User: The target is the bacterial non-specific DNA-binding protein Dps.

Target sequence: MKTPNIGISAENRQAIADQLSKILADEFVLYSRTLNFHWNIEGPDFYSVHLYLETLYQEQQVVVDTVAEKIRAIGHYVPATLKDYSQLTHLTEKTKGKNDSQSIFAELLEDHESIIVFLREEIKPIADKWKADGISDYITGLMEQHEKTAWMLRSHLK

Starting binder: GAEREAFLRRVLRRTLRVMDEVMDAYEAAGDDDARRDELLELARELFDIAFRGPSEERLDEVERRLRRIREAAQ

Folding the sequences together gives this model.
């Protein structure tokens, strides 16, 4: 792989790639969990929730690809196996969750909030410590996207 | 049917766009508790539109209320 000459040291590019790989794993696992909920939703609000979850996993596909492309842009291969993602993610996959909309939204809210916390922690180090202001700006926008989804989910639970 | 699904998708897309605007206005309201409370009321209405009573007329009313809130802030 050709070494990028973009004003970020090899050590800093490695640090950024490590954190982006964790973000990628979280986003991929979120995508998988949202697909599970989209496929398995039950209840009187099935149709509306089914369509809403479709909008979510379509957005998540774009996020997954974008994060992977940023890892490539700083000169690193992307971790791309299910085993990699299960080892890197901060998210917990429940095996016996309920499939009603209240339960699904509660689980998704927990996932989105976990991701928000991690992204918030990474914004300043990526910009200030590792000198990747552009990536930090993207991560800020991604965090805001998750905050909007969490707000929608939280509105359901209030 | 195809017409019902198209309607639900259209309402959902609008609802999510308006919810984003409500959230942006909520953050912009700062310490204005009355404005924040009104915006939370709109968020709850948008949720109800999305999942309980989809209606373009209800969305039109929410958008009118949001415009009035935003104009009063200027």
């Amino acid at each position: 792989m050709k070494t990028p000459n973009i004003g970020i040291s090899a050590e800093n590019r490695q640090a950024i790639a490590d954190q982006l790989s964790k973000i990628l794993a979280d986003e991929f696992v979120l995508y998988s969990r949202t697909l599970n909920f989209h496929w398995n939703i039950e209840g009187p609000d099935f149709y509306s929730v089914h369509l809403y979850l479709e909008t979510l996993y379509q957005e998540q596909q774009v996020v997954v690809d974008t994060v992977a492309e940023k890892i490539r842009a700083i000169g690193h291969y992307v971790p791309a196996t299910l085993k990699d993602y299960s080892q890197l993610t901060h998210l917990t996959e429940k095996t016996k969750g309920k499939n009603d909309s209240q339960s699904i939204f509660a689980e998704l809210l927990e996932d989105h909030e976990s991701i928000i916390v991690f992204l918030r922690e990474e914004i300043k180090p990526i910009a200030d410590k590792w000198k990747a202001d552009g990536i930090s700006d993207y991560i800020t926008g991604l965090m805001e996207q998750h905050e909007k989804t969490a707000w929608m989910l939280r509105s359901h639970l209030k | 049917g195809a017409e019902r699904e198209a309607f639900l998708r259209r309402v959902l897309r609008r609802t999510l766009r308006v919810m984003d605007e409500v959230m942006d206005a909520y953050e912009a309201a700062g310490d204005d508790d009355a404005r924040r409370d009104e915006l939370l009321e709109l968020a709850r209405e948008l949720f109800d539109i999305a999942f309980r009573g989809p209606s373009e007329e209800r969305l039109d009313e929410v958008e009118r209320r949001l415009r009035r809130i935003r104009e009063a802030a200027q």

All structures and shifts in binding here are computed, with no measurement to confirm them.

The first trial changes binder Asp20, which rests against target Lys148, to Ser. What happens?

Model: It ranks about level with the start, which remains the incumbent. Ser20 keeps the contact and adds a hydrogen bond to Lys148, perhaps making up for the lost charge.

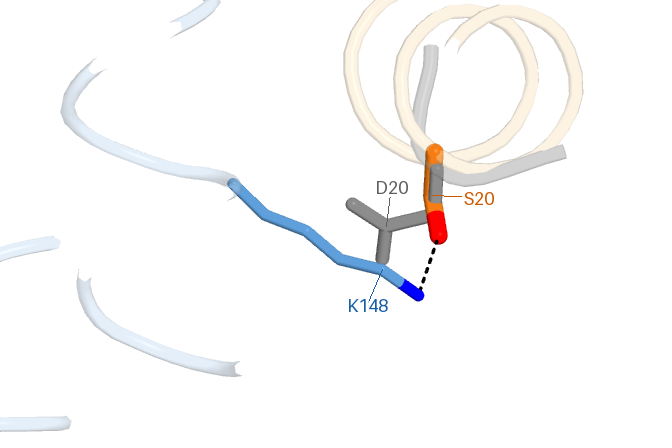
Asp20 to Ser beside target Lys148, with the old side chain gray, the new one orange and target residues blue. In every panel, a dashed line is a polar contact in that particular model; a bond that most other predictions lack is treated as absent in the text.

User: Binder Met23 lies against target Glu147, Lys148 and Trp151. What about Met23 to Asp?

Model: It comes out behind in the prediction and is dropped. No reliable bound structure emerges. Asp probably covers Trp151 poorly and brings a negative charge near Glu147.

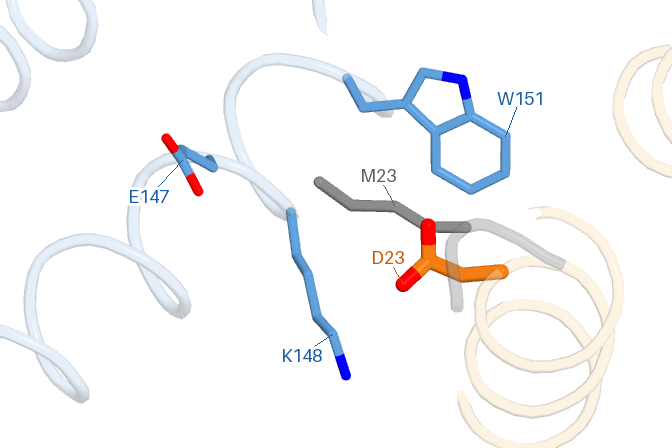
Met23 to Asp, with target Glu147, Lys148 and Trp151.

User: And Met23 to Phe, with Ala43 to Gly? Binder Ala43 also touches target Trp151.

Model: This pair ranks higher and becomes the incumbent. Phe23 keeps the methionine's partners, while Gly43 only grazes target Trp151 and Ser155. An aromatic ring may fit Trp151 well, but neither replacement can be credited alone.

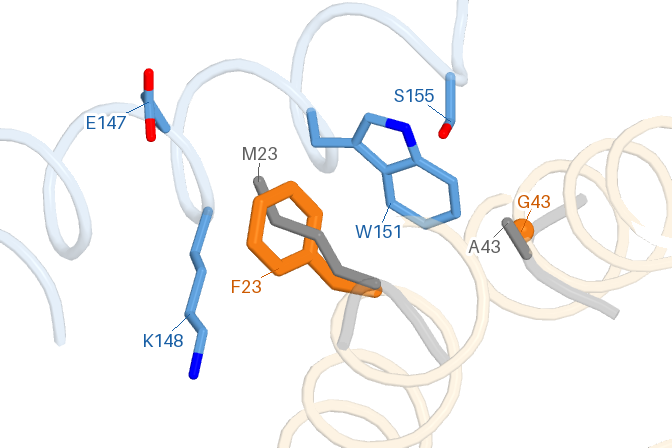
Met23 to Phe and Ala43 to Gly, with target Glu147, Lys148, Trp151 and Ser155.

User: Next come Asp20 to Ala and Phe23 to Ala. Asp20 now just brushes target Lys148, while Phe23 meets Glu147, Lys148 and Trp151.

Model: The design falls far behind in the prediction, so both are discarded. Its placement on the target is uncertain. Losing the large ring beside Trp151 seems the likelier cause, though the effects are not separated.

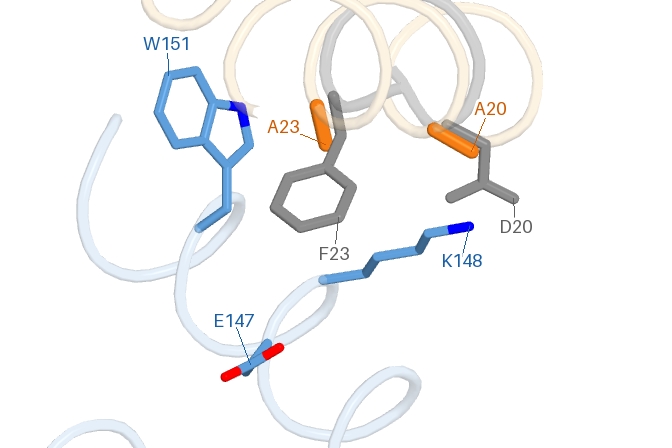
Phe23 to Ala and Asp20 to Ala, with target Glu147, Lys148 and Trp151.

User: What about Arg9 to Lys with Phe47 to Tyr? Binder Arg9 touches target Leu51 and forms a salt bridge with Glu54; binder Phe47 contacts target Phe105, Ser155 and His156.

Model: The incumbent stays, as this ranks lower. Lys9 still touches Leu51 but loses the salt bridge, and binder Tyr47 keeps Phe105 and His156 but leaves Ser155. Either lysine's shorter reach or tyrosine's added bulk could be responsible.

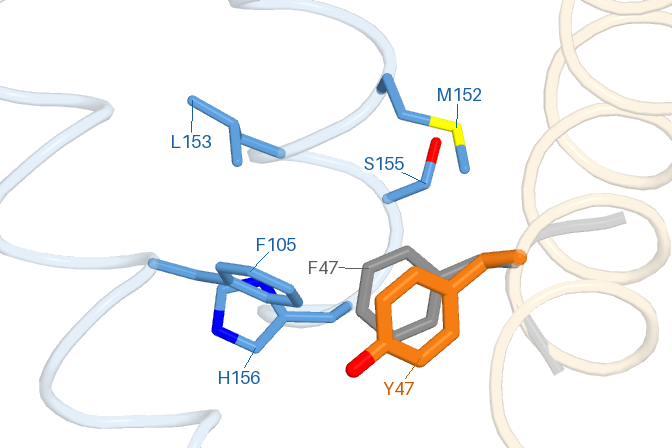
Phe47 to Tyr, with target Phe105, Ser155 and His156.

User: Binder Leu12 sits against target Leu51 and Tyr52. Suppose Leu12 to Tyr accompanies Phe47 to Leu, at the site by target Phe105, Ser155 and His156?

Model: That ranks far lower and is set aside. There is no dependable model of the complex. Tyr may be too large for position 12, but Leu47 could also contribute.

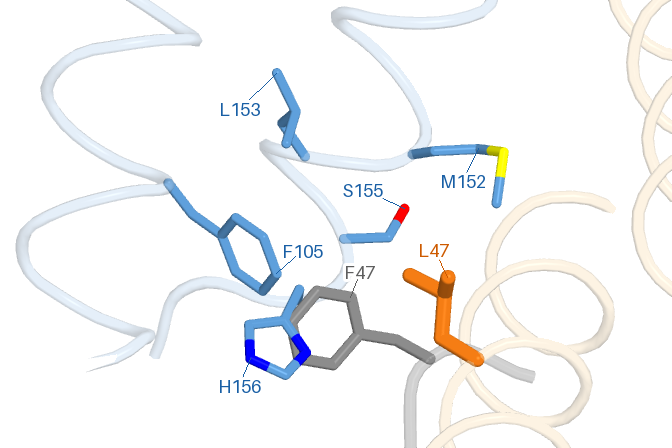
Phe47 to Leu, with target Phe105, Ser155 and His156.

User: How does Asp20 to His fare, given the aspartate's light contact with target Lys148?

Model: It comes out behind in the prediction and is not kept. His20 lies more fully against Lys148, so more contact need not help. Giving up a negative charge for a bulky ring may be unfavorable beside lysine.

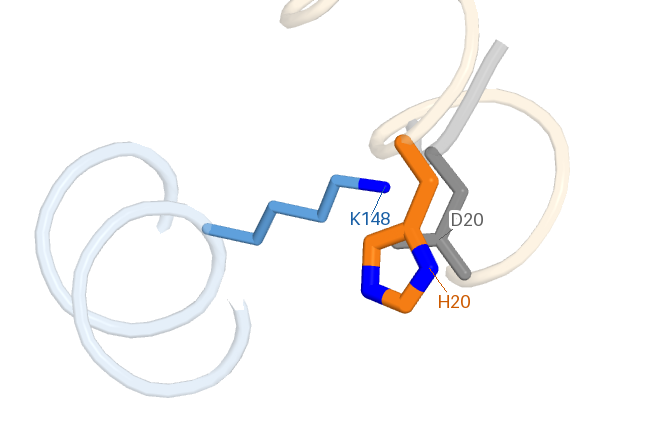
Asp20 to His beside target Lys148.

User: Now Phe47 to Arg with Ala50 to Leu. Phe47 meets target Phe105, Ser155 and His156, and binder Ala50 makes a backbone hydrogen bond to target Ser48.

Model: A lower ranking leaves the incumbent in place. Arg47 retains only Ser155. Leu50 keeps the hydrogen bond and reaches target Tyr52 and Met152, while binder Leu16 loses Met152 and binder Leu12 gains target Thr55. The larger side chains may shift how the helices sit.

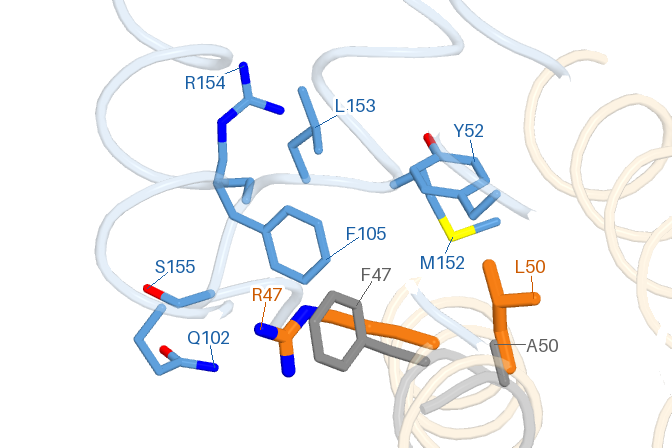
Phe47 to Arg and Ala50 to Leu, with target Tyr52, Phe105, Met152 and Ser155.

User: What of Leu12 to Val with Phe23 to Leu? Leu12 touches target Leu51 and Tyr52; Phe23 touches Glu147, Lys148 and Trp151.

Model: The prediction puts it far behind, and neither is carried forward. The binder has no trustworthy placement. Both side chains stay nonpolar but shrink, possibly loosening the fit along the first helix.

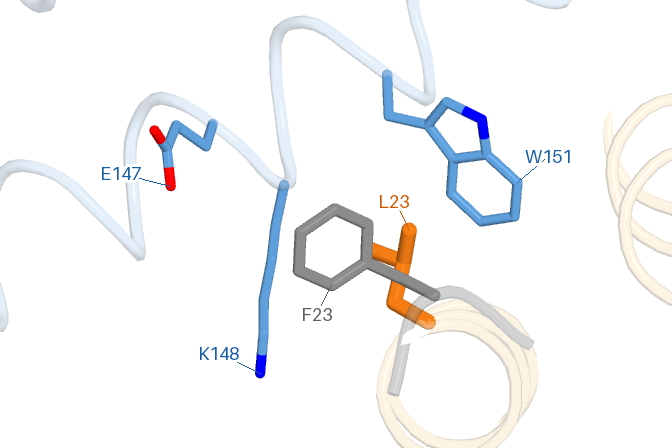
Phe23 to Leu, with target Glu147, Lys148 and Trp151.

User: And Leu12 to His with Phe47 to Tyr? The old residues meet target Leu51 and Tyr52, and target Phe105, Ser155 and His156, respectively.

Model: It ranks far lower and is dropped. His12 keeps the leucine's partners; binder Tyr47 loses Phe105, touches Ser155 and hydrogen-bonds to His156. The earlier pair containing Tyr47 cost less, hinting that polar histidine suits the greasy site at position 12 poorly.

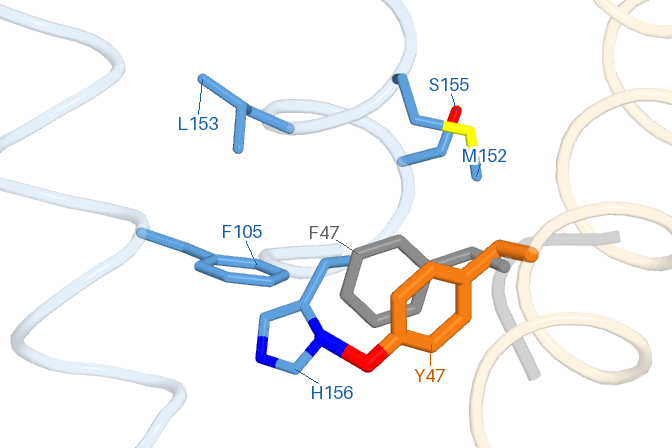
Phe47 to Tyr, with target Phe105, Ser155 and His156.

User: The next trial is Leu40 to His with Gly43 to Leu. Binder Leu40 rests on target Trp151, and Gly43 skims Trp151 and Ser155.

Model: This comes out behind in the prediction, so the incumbent holds. Leu43 presses against Trp151 and Ser155, while His40 only brushes Ser155. Binder Phe47 gains target Met152, but binder Leu16 loses it, and binder Met19 and Val22 lose Trp151. Leu43 may be crowding out the tryptophan's other partners.

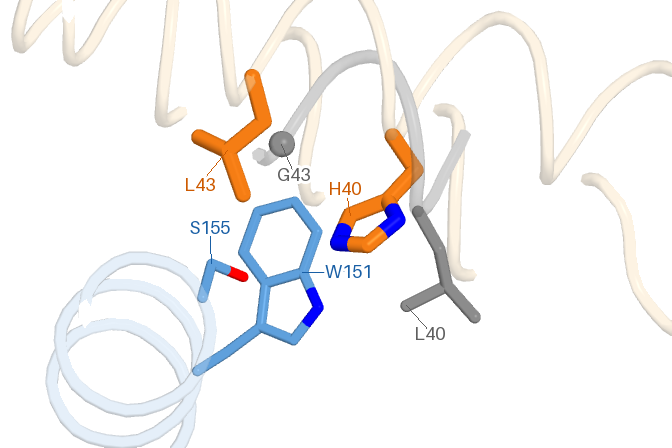
Gly43 to Leu and Leu40 to His, with target Trp151 and Ser155.

User: Binder Leu8 touches target Tyr47. What does Leu8 to Ala do?

Model: The design ranks lower and is not kept. Ala8 still touches that tyrosine, binder Phe47 gains target Met152, and binder Phe51 adds a backbone hydrogen bond to target Ser48. These gains apparently fail to offset alanine's smaller nonpolar surface.

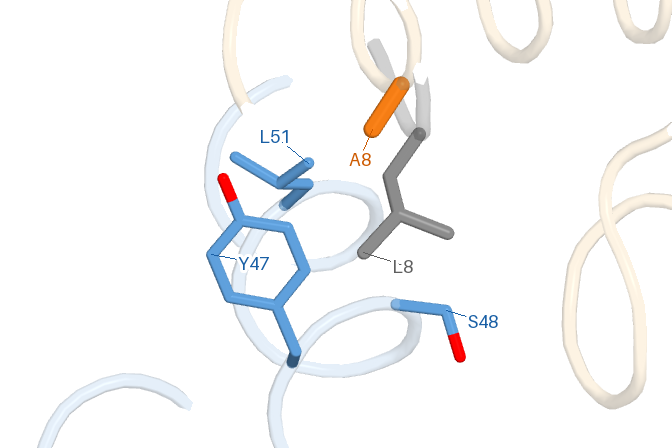
Leu8 to Ala, with target Tyr47, Ser48 and Leu51.

User: What about Phe47 to Ala, where the ring contacts target Phe105, Ser155 and His156?

Model: It comes out far ahead in the prediction and becomes the incumbent. Ala47 keeps Ser155 and His156 but gives up Phe105, and binder Phe51 now reaches His156. The ring may have been obstructing a closer fit, which is consistent with Tyr, Leu and Arg appearing here only in lower-ranked pairs.

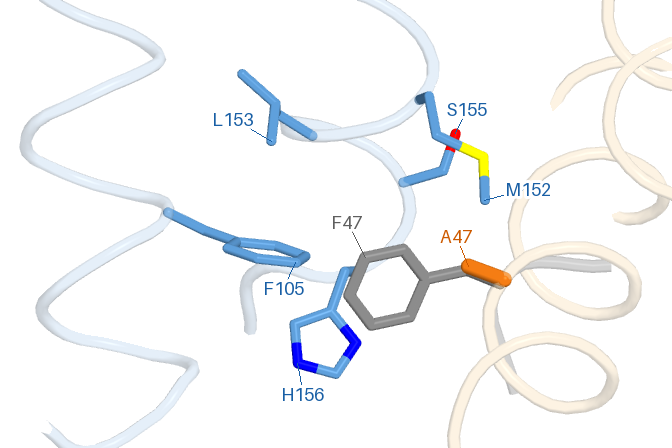
Phe47 to Ala, with target Phe105, Ser155 and His156.

User: In this incumbent, Asp20 rests against target Lys148. How does Asp20 to Ser do here?

Model: The ranking is essentially unchanged, and Asp20 stays. Ser again touches Lys148 and hydrogen-bonds to it, suggesting that either small polar residue serves.

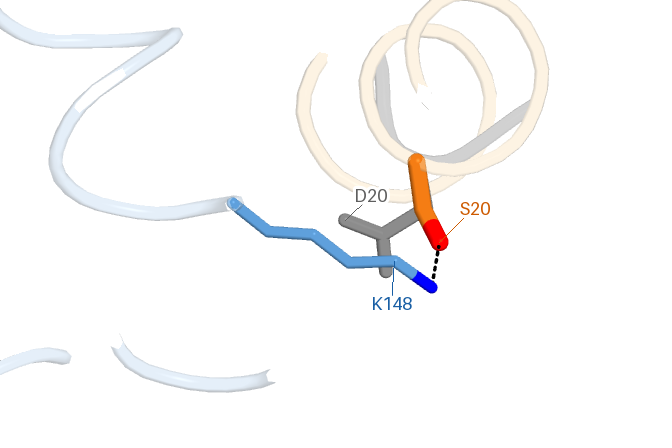
Asp20 to Ser beside target Lys148.

User: Then Arg52 to Gly with Arg70 to Lys? Binder Arg52 is near the like charge of target Lys158; binder Arg70 has no lasting target contact.

Model: The pair ranks higher and takes over as the incumbent. Neither new residue touches the target consistently. Relief of repulsion from Lys158 is a plausible reason, although Lys70 may play a part.

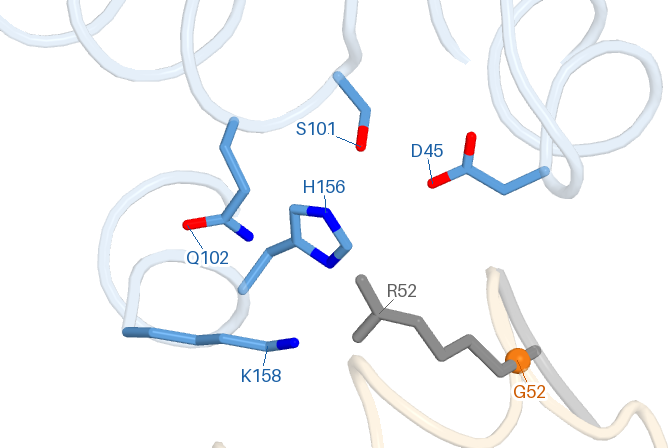
Arg52 to Gly, with target His156 and Lys158.

User: Binder Leu39 only grazes target Trp151. What about Leu39 to Ile?

Model: It lands far behind in the prediction and is discarded. Ile39 grazes Trp151 too, so the contacts do not explain the drop. Isoleucine branches close to the backbone and might disturb the binder's own helices.

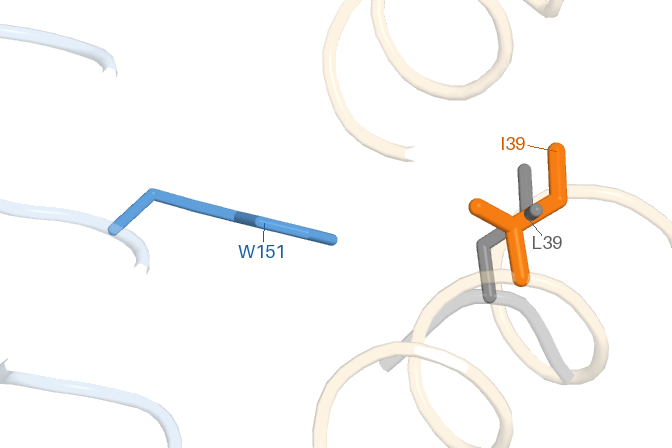
Leu39 to Ile beside target Trp151.

User: And Glu27 to His together with Leu39 to Ile? Binder Glu27 is near the like charges of target Glu144 and Glu147, and Leu39 brushes Trp151.

Model: This ranks lower, leaving the incumbent unchanged. Neither new residue holds a target contact. The loss is smaller than with Ile39 alone, so removing the repulsion at position 27 may help, though His27 is not tried by itself.

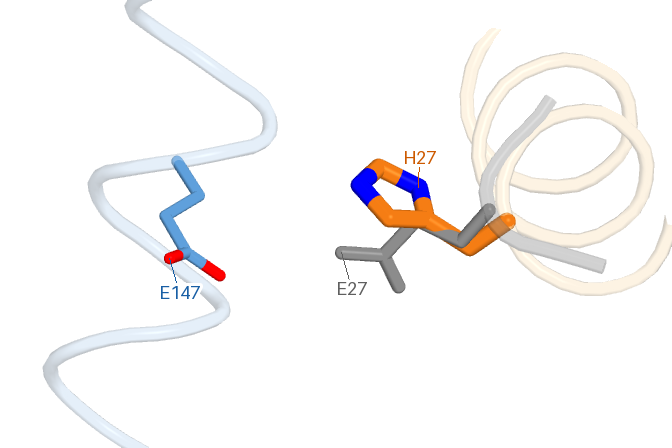
Glu27 to His near target Glu147.

User: Which design is best overall?

Model: The one carrying Met23 to Phe, Ala43 to Gly, Phe47 to Ala, Arg52 to Gly and Arg70 to Lys. It ranks far higher than the start, with a confidently predicted interface.

Final binder: GAEREAFLRRVLRRTLRVMDEVFDAYEAAGDDDARRDELLELGRELADIAFGGPSEERLDEVERRLRRIKEAAQ

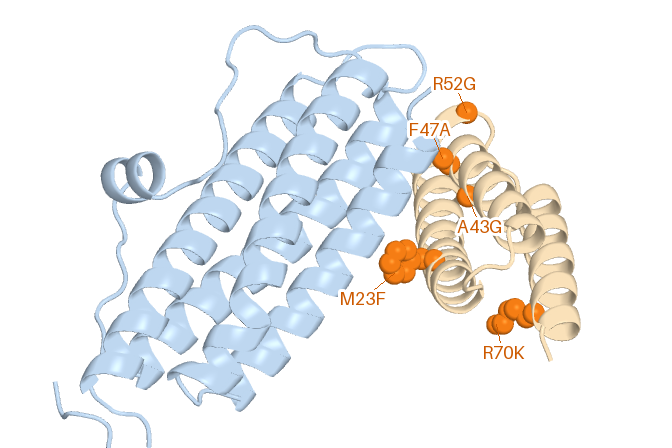
The final complex, with the target pale blue, the binder pale orange and side chains that differ from the start as orange spheres.

User: What does this target want from a binder?

Model: The predictions favor nonpolar cover over two neighboring regions. Target Trp151 is surrounded by binder Met19, Val22, Phe23, Tyr26 and Leu40, with a large nonpolar residue preferred at 23. Along the target's Tyr47, Leu51 and Tyr52 lie binder Leu8, Leu12 and Leu16. Binder Phe51 spans the regions, reaching target Tyr52, Phe105, Met152 and His156.

Beside it, the predictions favor small residues: Ala at binder position 47 most clearly, and more tentatively Gly43 and Ala50. At the edges, the best model has salt bridges from binder Arg9 to target Glu54 and from binder Asp24 to target Lys148, while position 20 accepts Asp or Ser.

They disfavor Ala at binder position 8, His at 20, Asp at 23 and Ile at 39. On evidence from paired replacements only, they also argue against shrinking Phe23, replacing Leu12 or placing a positive charge near target Lys158.